Redesigning an antibody Fv against sporulation protein YabP

A lone phenylalanine stands out among the aliphatic, polar and charged side chains of this mostly beta-strand site on YabP, a sporulation protein from Eubacteriales.

Target sequence: MLQESSRPVTAHKLEMQNRNHVDLTGITEVVSFDNKEIELETIEGAVRFAGEDLHVKRLTLEKGEVELEGRICEIIYHESRKEKTAGGVLSRLFG

Starting Fv: VH: QITLKESGPTLVKPTQTLTLTCTVSGFSLTYYFVHWIRQPPGKALEWLGVILGRGNTNYNAAFMSRLTITKDNSKNQVVLTMNNMDPVDTATYYCARQGDEGLALDYWGQGTLVTVSS VL: DIQMTQSPSSLSASVGDRVTITCKASQDIYDQLAWYQQKPGKAPKLLIYDATSRHTGVPDRFSGSGYGTDFTFTISSLQPEDIATYFCQQYLSSSSTFGQGTKLEIK

The predicted pose of the binder on its target:
Amino acid sequence: MLQESSRPVTAHKLEMQNRNHVDLTGITEVVSFDNKEIELETIEGAVRFAGEDLHVKRLTLEKGEVELEGRICEIIYHESRKEKTAGGVLSRLFG
Amino acid sequence: QITLKESGPTLVKPTQTLTLTCTVSGFSLTYYFVHWIRQPPGKALEWLGVILGRGNTNYNAAFMSRLTITKDNSKNQVVLTMNNMDPVDTATYYCARQGDEGLALDYWGQGTLVTVSS
Amino acid sequence: DIQMTQSPSSLSASVGDRVTITCKASQDIYDQLAWYQQKPGKAPKLLIYDATSRHTGVPDRFSGSGYGTDFTFTISSLQPEDIATYFCQQYLSSSSTFGQGTKLEIK
Repeated sequence: MLQESSRPVTAHKLEMQNRNHVDLTGITEVVSFDNKEIELETIEGAVRFAGEDLHVKRLTLEKGEVELEGRICEIIYHESRKEKTAGGVLSRLFG
Repeated sequence: QITLKESGPTLVKPTQTLTLTCTVSGFSLTYYFVHWIRQPPGKALEWLGVILGRGNTNYNAAFMSRLTITKDNSKNQVVLTMNNMDPVDTATYYCARQGDEGLALDYWGQGTLVTVSS
Repeated sequence: DIQMTQSPSSLSASVGDRVTITCKASQDIYDQLAWYQQKPGKAPKLLIYDATSRHTGVPDRFSGSGYGTDFTFTISSLQPEDIATYFCQQYLSSSSTFGQGTKLEIK
């Protein structure tokens, strides 16, 4: 655990202004997006944004940075679901 | 230098499946998204879809029933598969990279003309 | 679907002229619009992204403006090498559509 990190990962931060602009760090993956939902993986778990007219302003995954705009209605964190095949059966039984 | 190049058959018969490969260089498919776009001769560009860093895809609803985009990050390849081709699908097919700013397409391949004909 | 109506469909101008091309979106797309230059037989090249921002290496004579539904692309002083077809593209979220193009010729 302590030794397996080969690259420093920026801490996860979420800064929102006026419910229409969000800056994020610590992003590891863009899972899915459309104008009503954006789902991201972060070093602190998956996060889903729900709202209207959601769009990506800036996306720099190499630095773990994402900038979103739109009308944000919900922000919900879930545990990561990275192990899809081997753990997917168990996850479906409990999720 | 950042490059993308489309390769595959240039002539396909109706009902056959088209497979095109986009080979990329100068950037990582882990960090940058690749889009497929086509242009029928003399007509507007049509967006087909995008594949994200971990392999998730978004498709144009008009094509999603017969369109699949996959990739192999280690081979620097993105693959378009389109089933049940028809003469109206004759077009130049492009792959393009989404840059760091929004969804704009900052680098394009040269394109490959695919003709669907008996 | 968000429709992009581009005008004019073609135009002819002299070297040194100011050229203006417009795109109108069928719904609010905020600043989620790009402009591309496509020369005959070539792939498009990105000129402007997010309605107003020039892509790296794009000459200062190219500019974009607008927000919401009405967008304008301008060449401040037309050069011979600017002969091309110009396209706008909306990319609000998960789907994208292009304008039909404007063919620019030099007299």

Nothing was measured; all structures and outcomes came from a structure prediction model. Binder residues carry H: or L: for the heavy or light chain, target residues have no prefix, and numbering is sequential along each chain. Each candidate was made from the template, the best design up to that point.

The first candidate combined H:N56V and H:E101D. H:Asn56 had hydrogen-bonded to the Val31 backbone, and H:Glu101 had rested against Arg58. The binder was predicted to hold on more loosely than the template. Valine touched Val31 but could not replace that bond, the shorter aspartate lost Arg58, and H:Asp100 lost its backbone bond to Leu59.

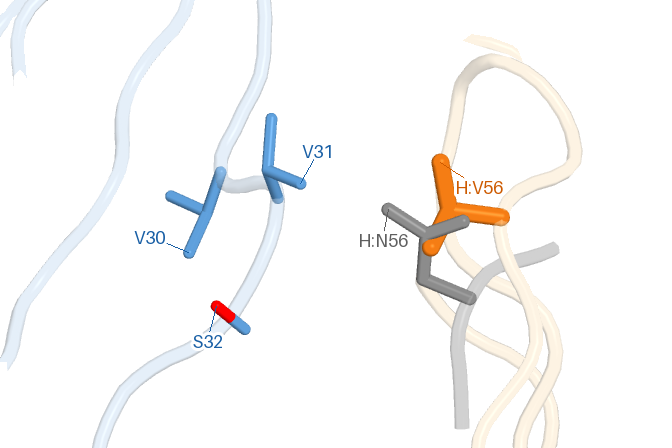
H:N56V beside Val30, Val31 and Ser32, with the old side chain gray, the new one orange and target residues blue. In every panel, a dashed line is a polar contact in that particular model; only those that persist from model to model count as bonds in the text.

H:Y31N, H:R54K and L:L92N replaced residues touching Leu61 and Glu62, Glu29 and Glu41, and His55, respectively. Predicted affinity went down. In a shifted pose, lysine kept the Glu41 salt bridge, but H:Asn31 left Leu61 and bonded to Arg7, while L:Asn92 only grazed the target. Lost nonpolar packing may have been the cost.

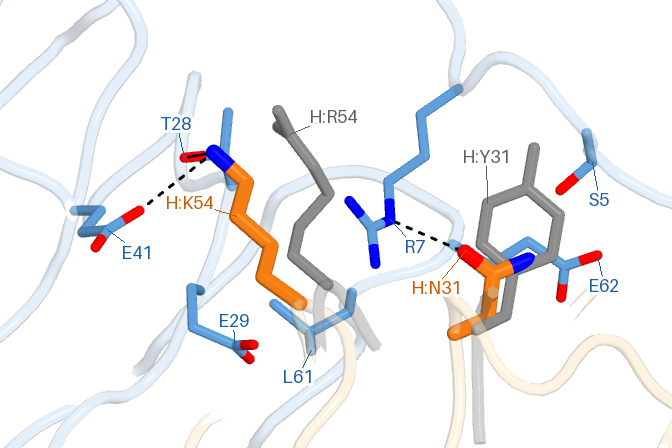
H:R54K and H:Y31N near Arg7, Glu29, Glu41 and Glu62, with the old binder laid onto the new pose.

H:E101D, H:G102K and L:L92V altered an Arg58 contact, a glycine backbone-bonded to Lys57 and a His55 contact. Computed affinity roughly matched the template's. None of the new residues made firm contact, but the pose moved and H:Gly53 gained a hydrogen bond to Glu29, perhaps in compensation.

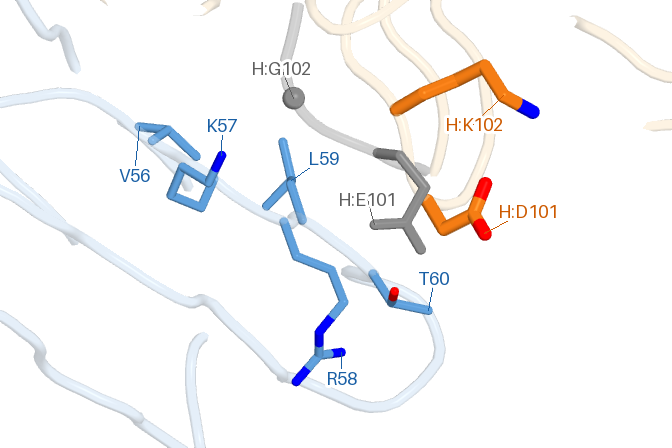
H:E101D and H:G102K along the Val56 to Thr60 strand.

H:E101P and H:G102L revisited those heavy-chain contacts, alongside L:D31N at a salt bridge to Lys57. The modelled grip was looser than the template's. Proline lay against Arg58 and took over the Leu59 backbone bond, but the other two new residues had no stable contact, suggesting that releasing Lys57 hurt.

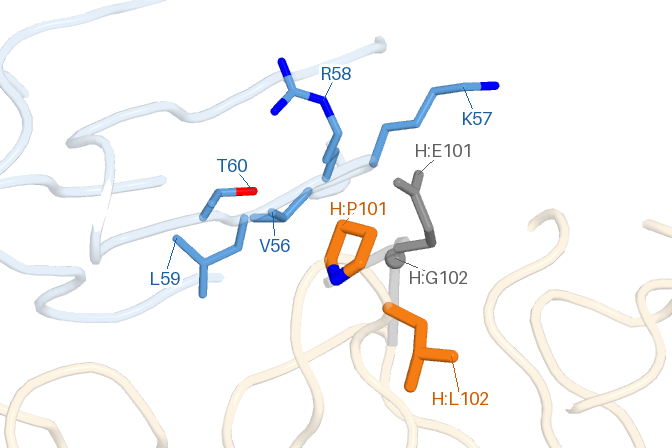
H:E101P and H:G102L beside Lys57, Arg58 and Leu59.

Next came H:N58Y, H:D100S and L:S93L. H:Asn58 had no steady partner, H:Asp100 had bonded to the Leu59 backbone, and L:Ser93 had brushed Asn35. Predicted affinity held steady. L:Leu93 met Asp34 and Asn35, and H:Ser100 met Thr60, possibly offsetting the lost backbone bond.

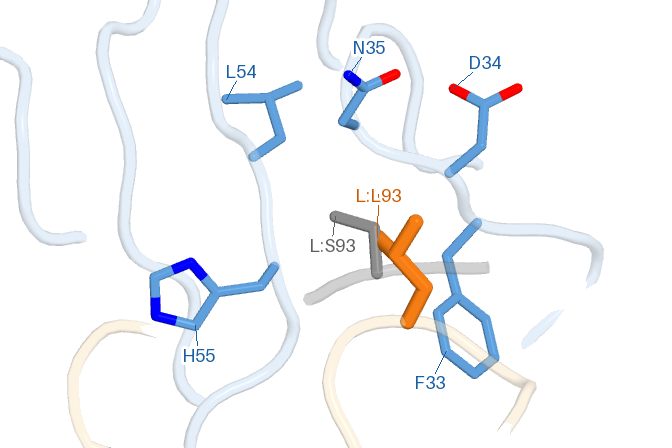
L:S93L near Phe33, Asp34 and Asn35.

H:Y31L and H:F33H replaced two rings that together covered Val30, Leu59, Leu61 and Glu62. Computed affinity fell far below the template's. No reliable pose emerged, though a smaller leucine and a polar histidine would plausibly cover this largely hydrophobic patch poorly.

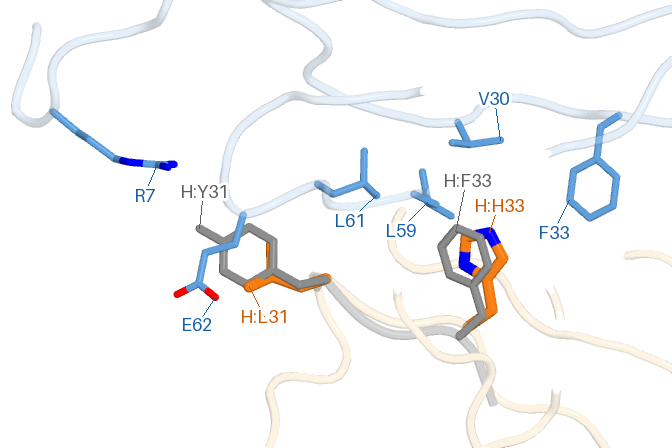
H:F33H and H:Y31L laid onto the earlier pose, near Val30, Leu59, Leu61 and Glu62.

H:Y31R changed the ring on Leu61 and Glu62, while L:Q32M and L:L92G changed two His55 contacts. The binder was predicted to hold on far more loosely. Its pose was too uncertain to interpret, but disturbing packing on both chains was a possible cause.

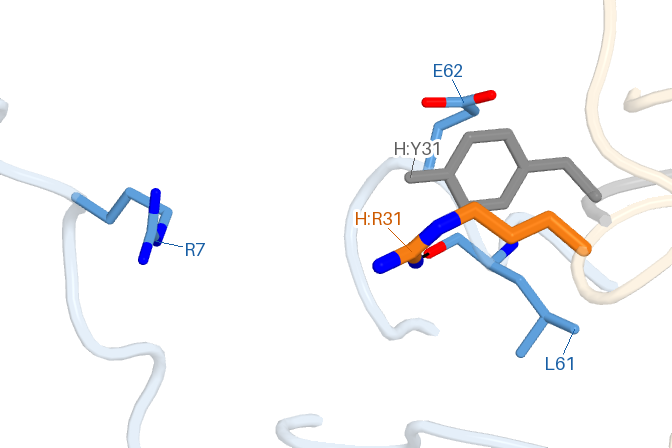
H:Y31R with Arg7, Leu61 and Glu62.

H:Y31E changed the same ring, with H:D100M and H:E101Q at the Leu59 and Arg58 contacts. Predicted affinity dropped steeply. Methionine kept the backbone bond, but glutamine left Arg58, and H:Glu31 traded packing for a probably repulsive position near Glu62.

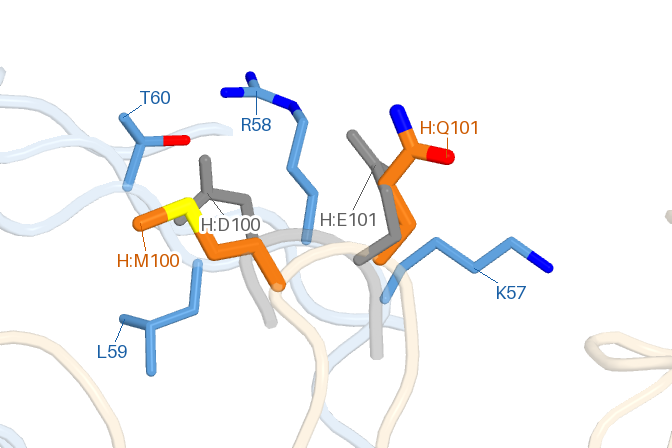
H:D100M and H:E101Q along Lys57 to Thr60.

H:D100S at the Leu59 bond was joined by L:Y30S and L:Q32E. Both light-chain residues had touched His55, and the tyrosine had also bonded to Asp53. Computed affinity was about level with the template's. H:Ser100 kept the backbone bond, and a salt bridge from L:Glu32 to Lys57 may have made up for the missing tyrosine.

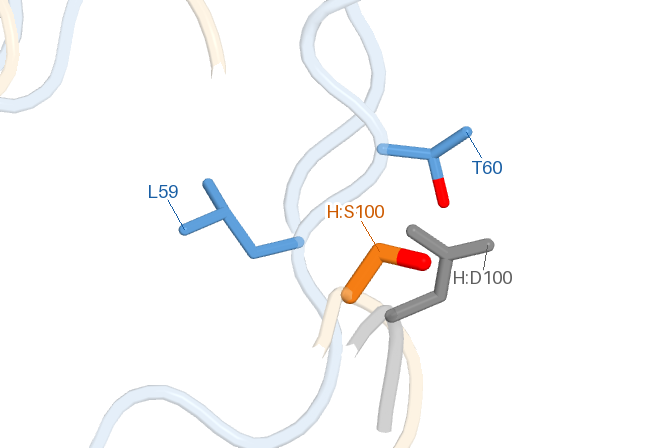
H:D100S beside Leu59 and Thr60.

H:Y31F, H:E101P and L:L92Y changed the residues on Leu61 and Glu62, Arg58, and His55, respectively. The binder was predicted to hold on more tightly and became the template. Phenylalanine preserved the ring's packing, while proline kept Arg58 and made a backbone bond to Leu59, perhaps also stiffening its loop. L:Tyr92 kept His55 and added hydrogen bonds to Asn35 and Asp53. Any of the three could have contributed.

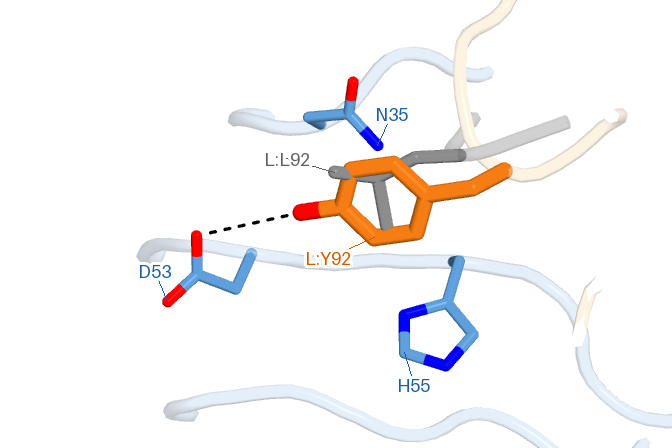
L:L92Y with Asn35, Asp53 and His55.

On that template, L:Y30S and L:Q32D replaced two His55 contacts, and L:S96W enlarged a residue with no steady partner. Predicted affinity went down. L:Asp32 formed a salt bridge to Lys57, but tryptophan only skimmed Phe33, and L:Tyr92 lost its bonds to Asn35 and Asp53, which may have outweighed the gain.

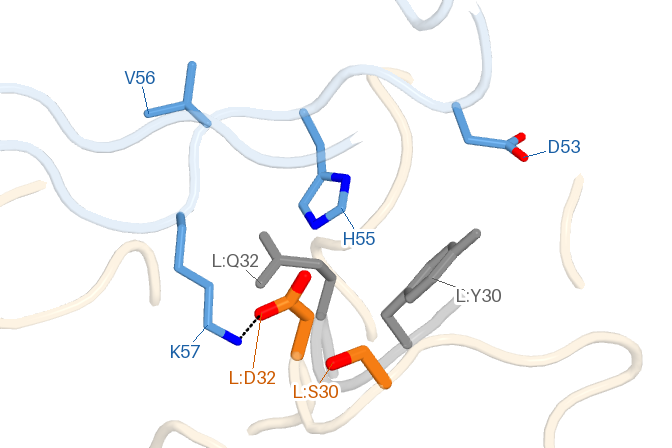
L:Q32D and L:Y30S near Asp53, His55 and Lys57.

H:F31D, H:D100L and L:Q32E replaced the ring on Leu61 and Glu62, a hydrogen-bond partner of Thr60 and a His55 contact. Computed affinity decreased greatly. There was no dependable pose, although an acid near Glu62 was again a reasonable suspect.

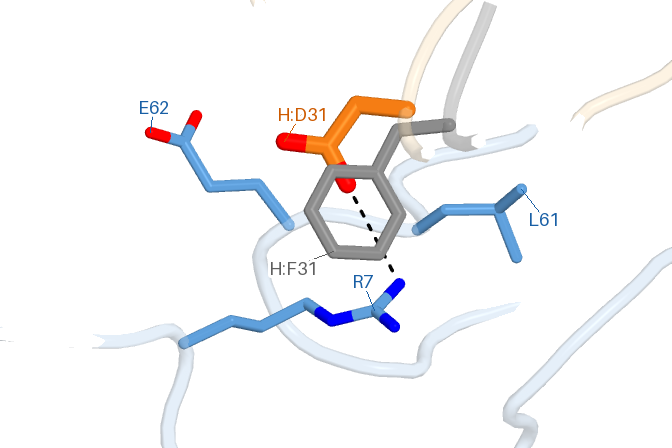
H:F31D with Arg7, Leu61 and Glu62.

H:G102T and H:L105F changed two CDR-H3 residues without stable target contacts in this template. The predicted hold tightened, and both changes were carried forward. Neither new residue engaged the target steadily. The pose shifted and L:Tyr30 regained its Asp53 bond, but the contacts did not clearly explain the improvement.

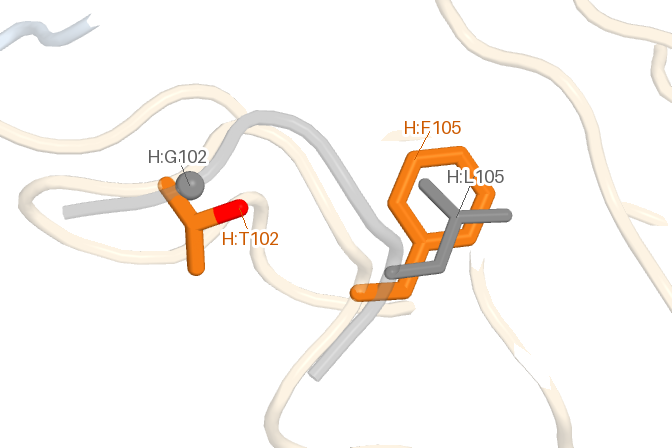
H:G102T and H:L105F, with no target residue close enough to draw.

L:Q32D at the His55 contact was then combined with L:H55E and L:S96W, both at positions without steady partners. Predicted affinity declined. L:Asp32 paired with Lys57 and tryptophan lay against Phe33, but L:Tyr30 lost Asp53. The bulky indole may have disturbed how the light chain sat.

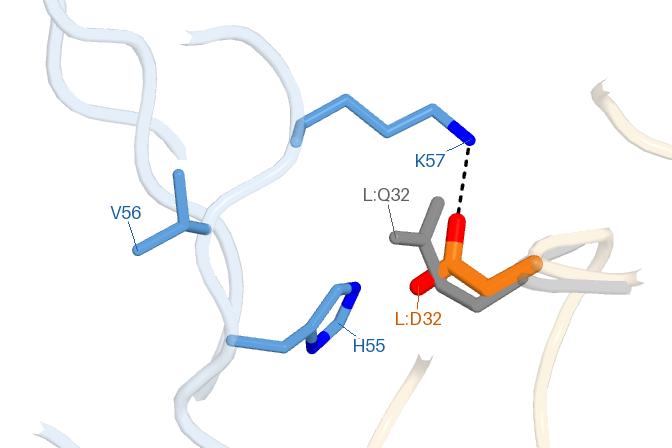
L:Q32D beside target His55, Val56 and Lys57.

H:L103W, L:Q32F and L:S94I enlarged residues touching Val56, His55 and Phe33, respectively. Computed affinity was far lower than the template's. All three kept those partners, and tryptophan also reached Phe33 and Leu59. Hydrogen bonds from both L:Tyr30 and L:Tyr92 were lost or rearranged, so crowding was possible, but the contacts did not explain so large a fall.

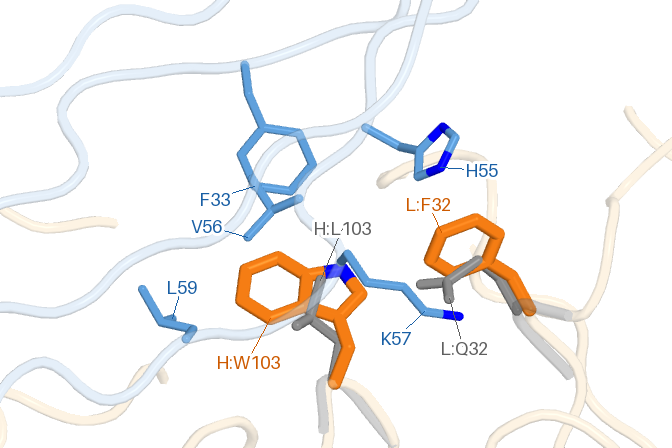
H:L103W and L:Q32F with Phe33, His55, Val56, Lys57 and Leu59.

Another candidate combined L:Y30S, L:Q32D and L:H55E. The tyrosine had touched Asp53 and His55, the glutamine His55, and the binder's histidine nothing consistently. The binder was predicted to hold on more tightly, making this the template. In a shifted pose, L:Ser30 hydrogen-bonded to Lys57, L:Asp32 formed a salt bridge with it, and H:Gly53 paired with the Val30 backbone. Surrounding the lysine with acidic and polar groups probably helped. Both earlier L:Q32D candidates had carried L:S96W, which may have masked that benefit.

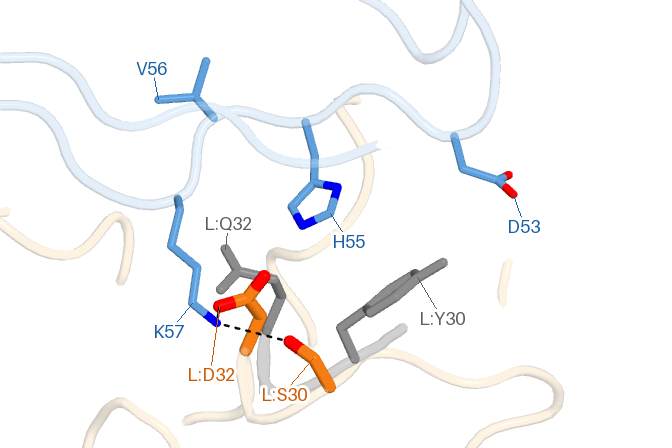
L:Q32D and L:Y30S with Asp53, His55, Val56 and Lys57.

H:F31G changed the ring now touching Arg7, Leu61 and Glu62, and L:D32E lengthened an acid paired with Lys57. Predicted affinity fell sharply. The pose moved, glycine scarcely reached Leu61, and both L:Glu32 and L:Ser30 lost their bonds to Lys57. Since L:Glu32 had been tolerated earlier, the missing ring seemed the likelier cause.

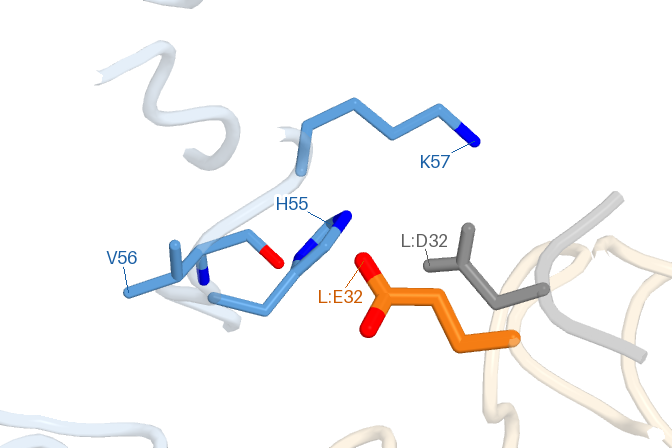
L:D32E near His55, Val56 and Lys57.

H:P101L and L:Y92S replaced the proline on Arg58 and Leu59 and the tyrosine on His55. Computed affinity decreased greatly relative to the template. Leucine still touched Arg58 but lost the Leu59 backbone bond, while serine exchanged packing on His55 for a hydrogen bond. Either could have driven the accompanying pose shift, which also broke the Val30 backbone pairing.

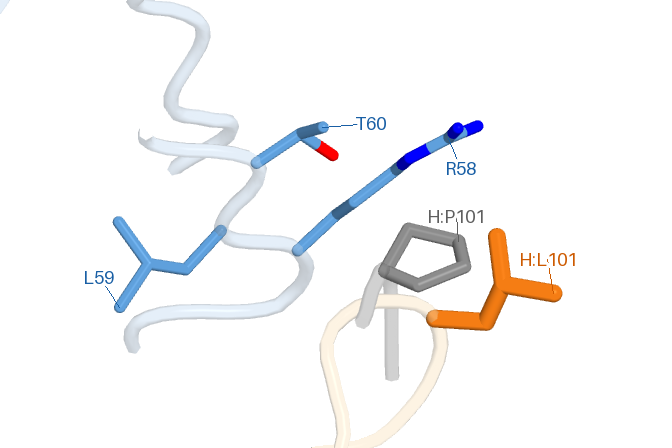
H:P101L beside Arg58, Leu59 and Thr60.

The best design overall carried H:Y31F, H:E101P, H:G102T, H:L105F, L:Y30S, L:Q32D, L:H55E and L:L92Y. It was predicted to bind far better than the start, with a confidently modelled interface.

Final Fv: VH: QITLKESGPTLVKPTQTLTLTCTVSGFSLTFYFVHWIRQPPGKALEWLGVILGRGNTNYNAAFMSRLTITKDNSKNQVVLTMNNMDPVDTATYYCARQGDPTLAFDYWGQGTLVTVSS VL: DIQMTQSPSSLSASVGDRVTITCKASQDISDDLAWYQQKPGKAPKLLIYDATSRETGVPDRFSGSGYGTDFTFTISSLQPEDIATYFCQQYYSSSSTFGQGTKLEIK

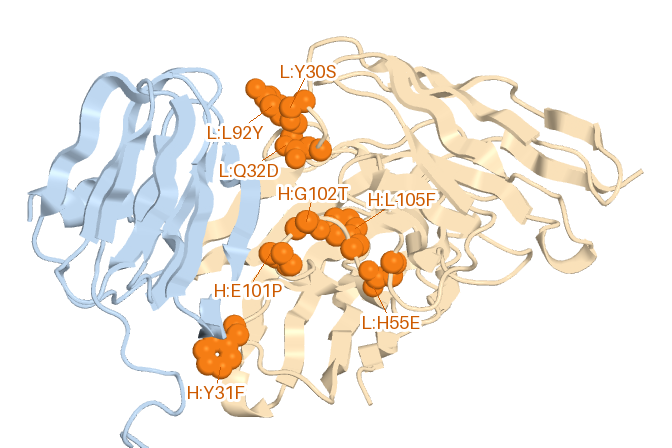
The final complex, with the target pale blue, the binder pale orange and side chains that differ from the start as orange spheres.

For this target, the predictions favored aromatic cover over the hydrophobic patch, with H:Phe31 on Leu61 and H:Phe33 on Val30 and Leu59. They favored backbone pairing with the target's strands, through H:Pro101 to Leu59 and H:Gly53 to Val30, and the ring of L:Tyr92 against His55. Charged residues had complementary partners: L:Ser30, L:Asp31 and L:Asp32 around Lys57, L:Asp50 at Arg58, and H:Arg54 at Glu41.

Because changes always came in groups, individual preferences remained inferences. With that caveat, the predictions argued against replacing H:Phe31 with anything nonaromatic, including an acid near Glu62, against neutralizing L:Asp31, and against adding bulk such as L:Trp96 or H:Trp103 merely to gain contact.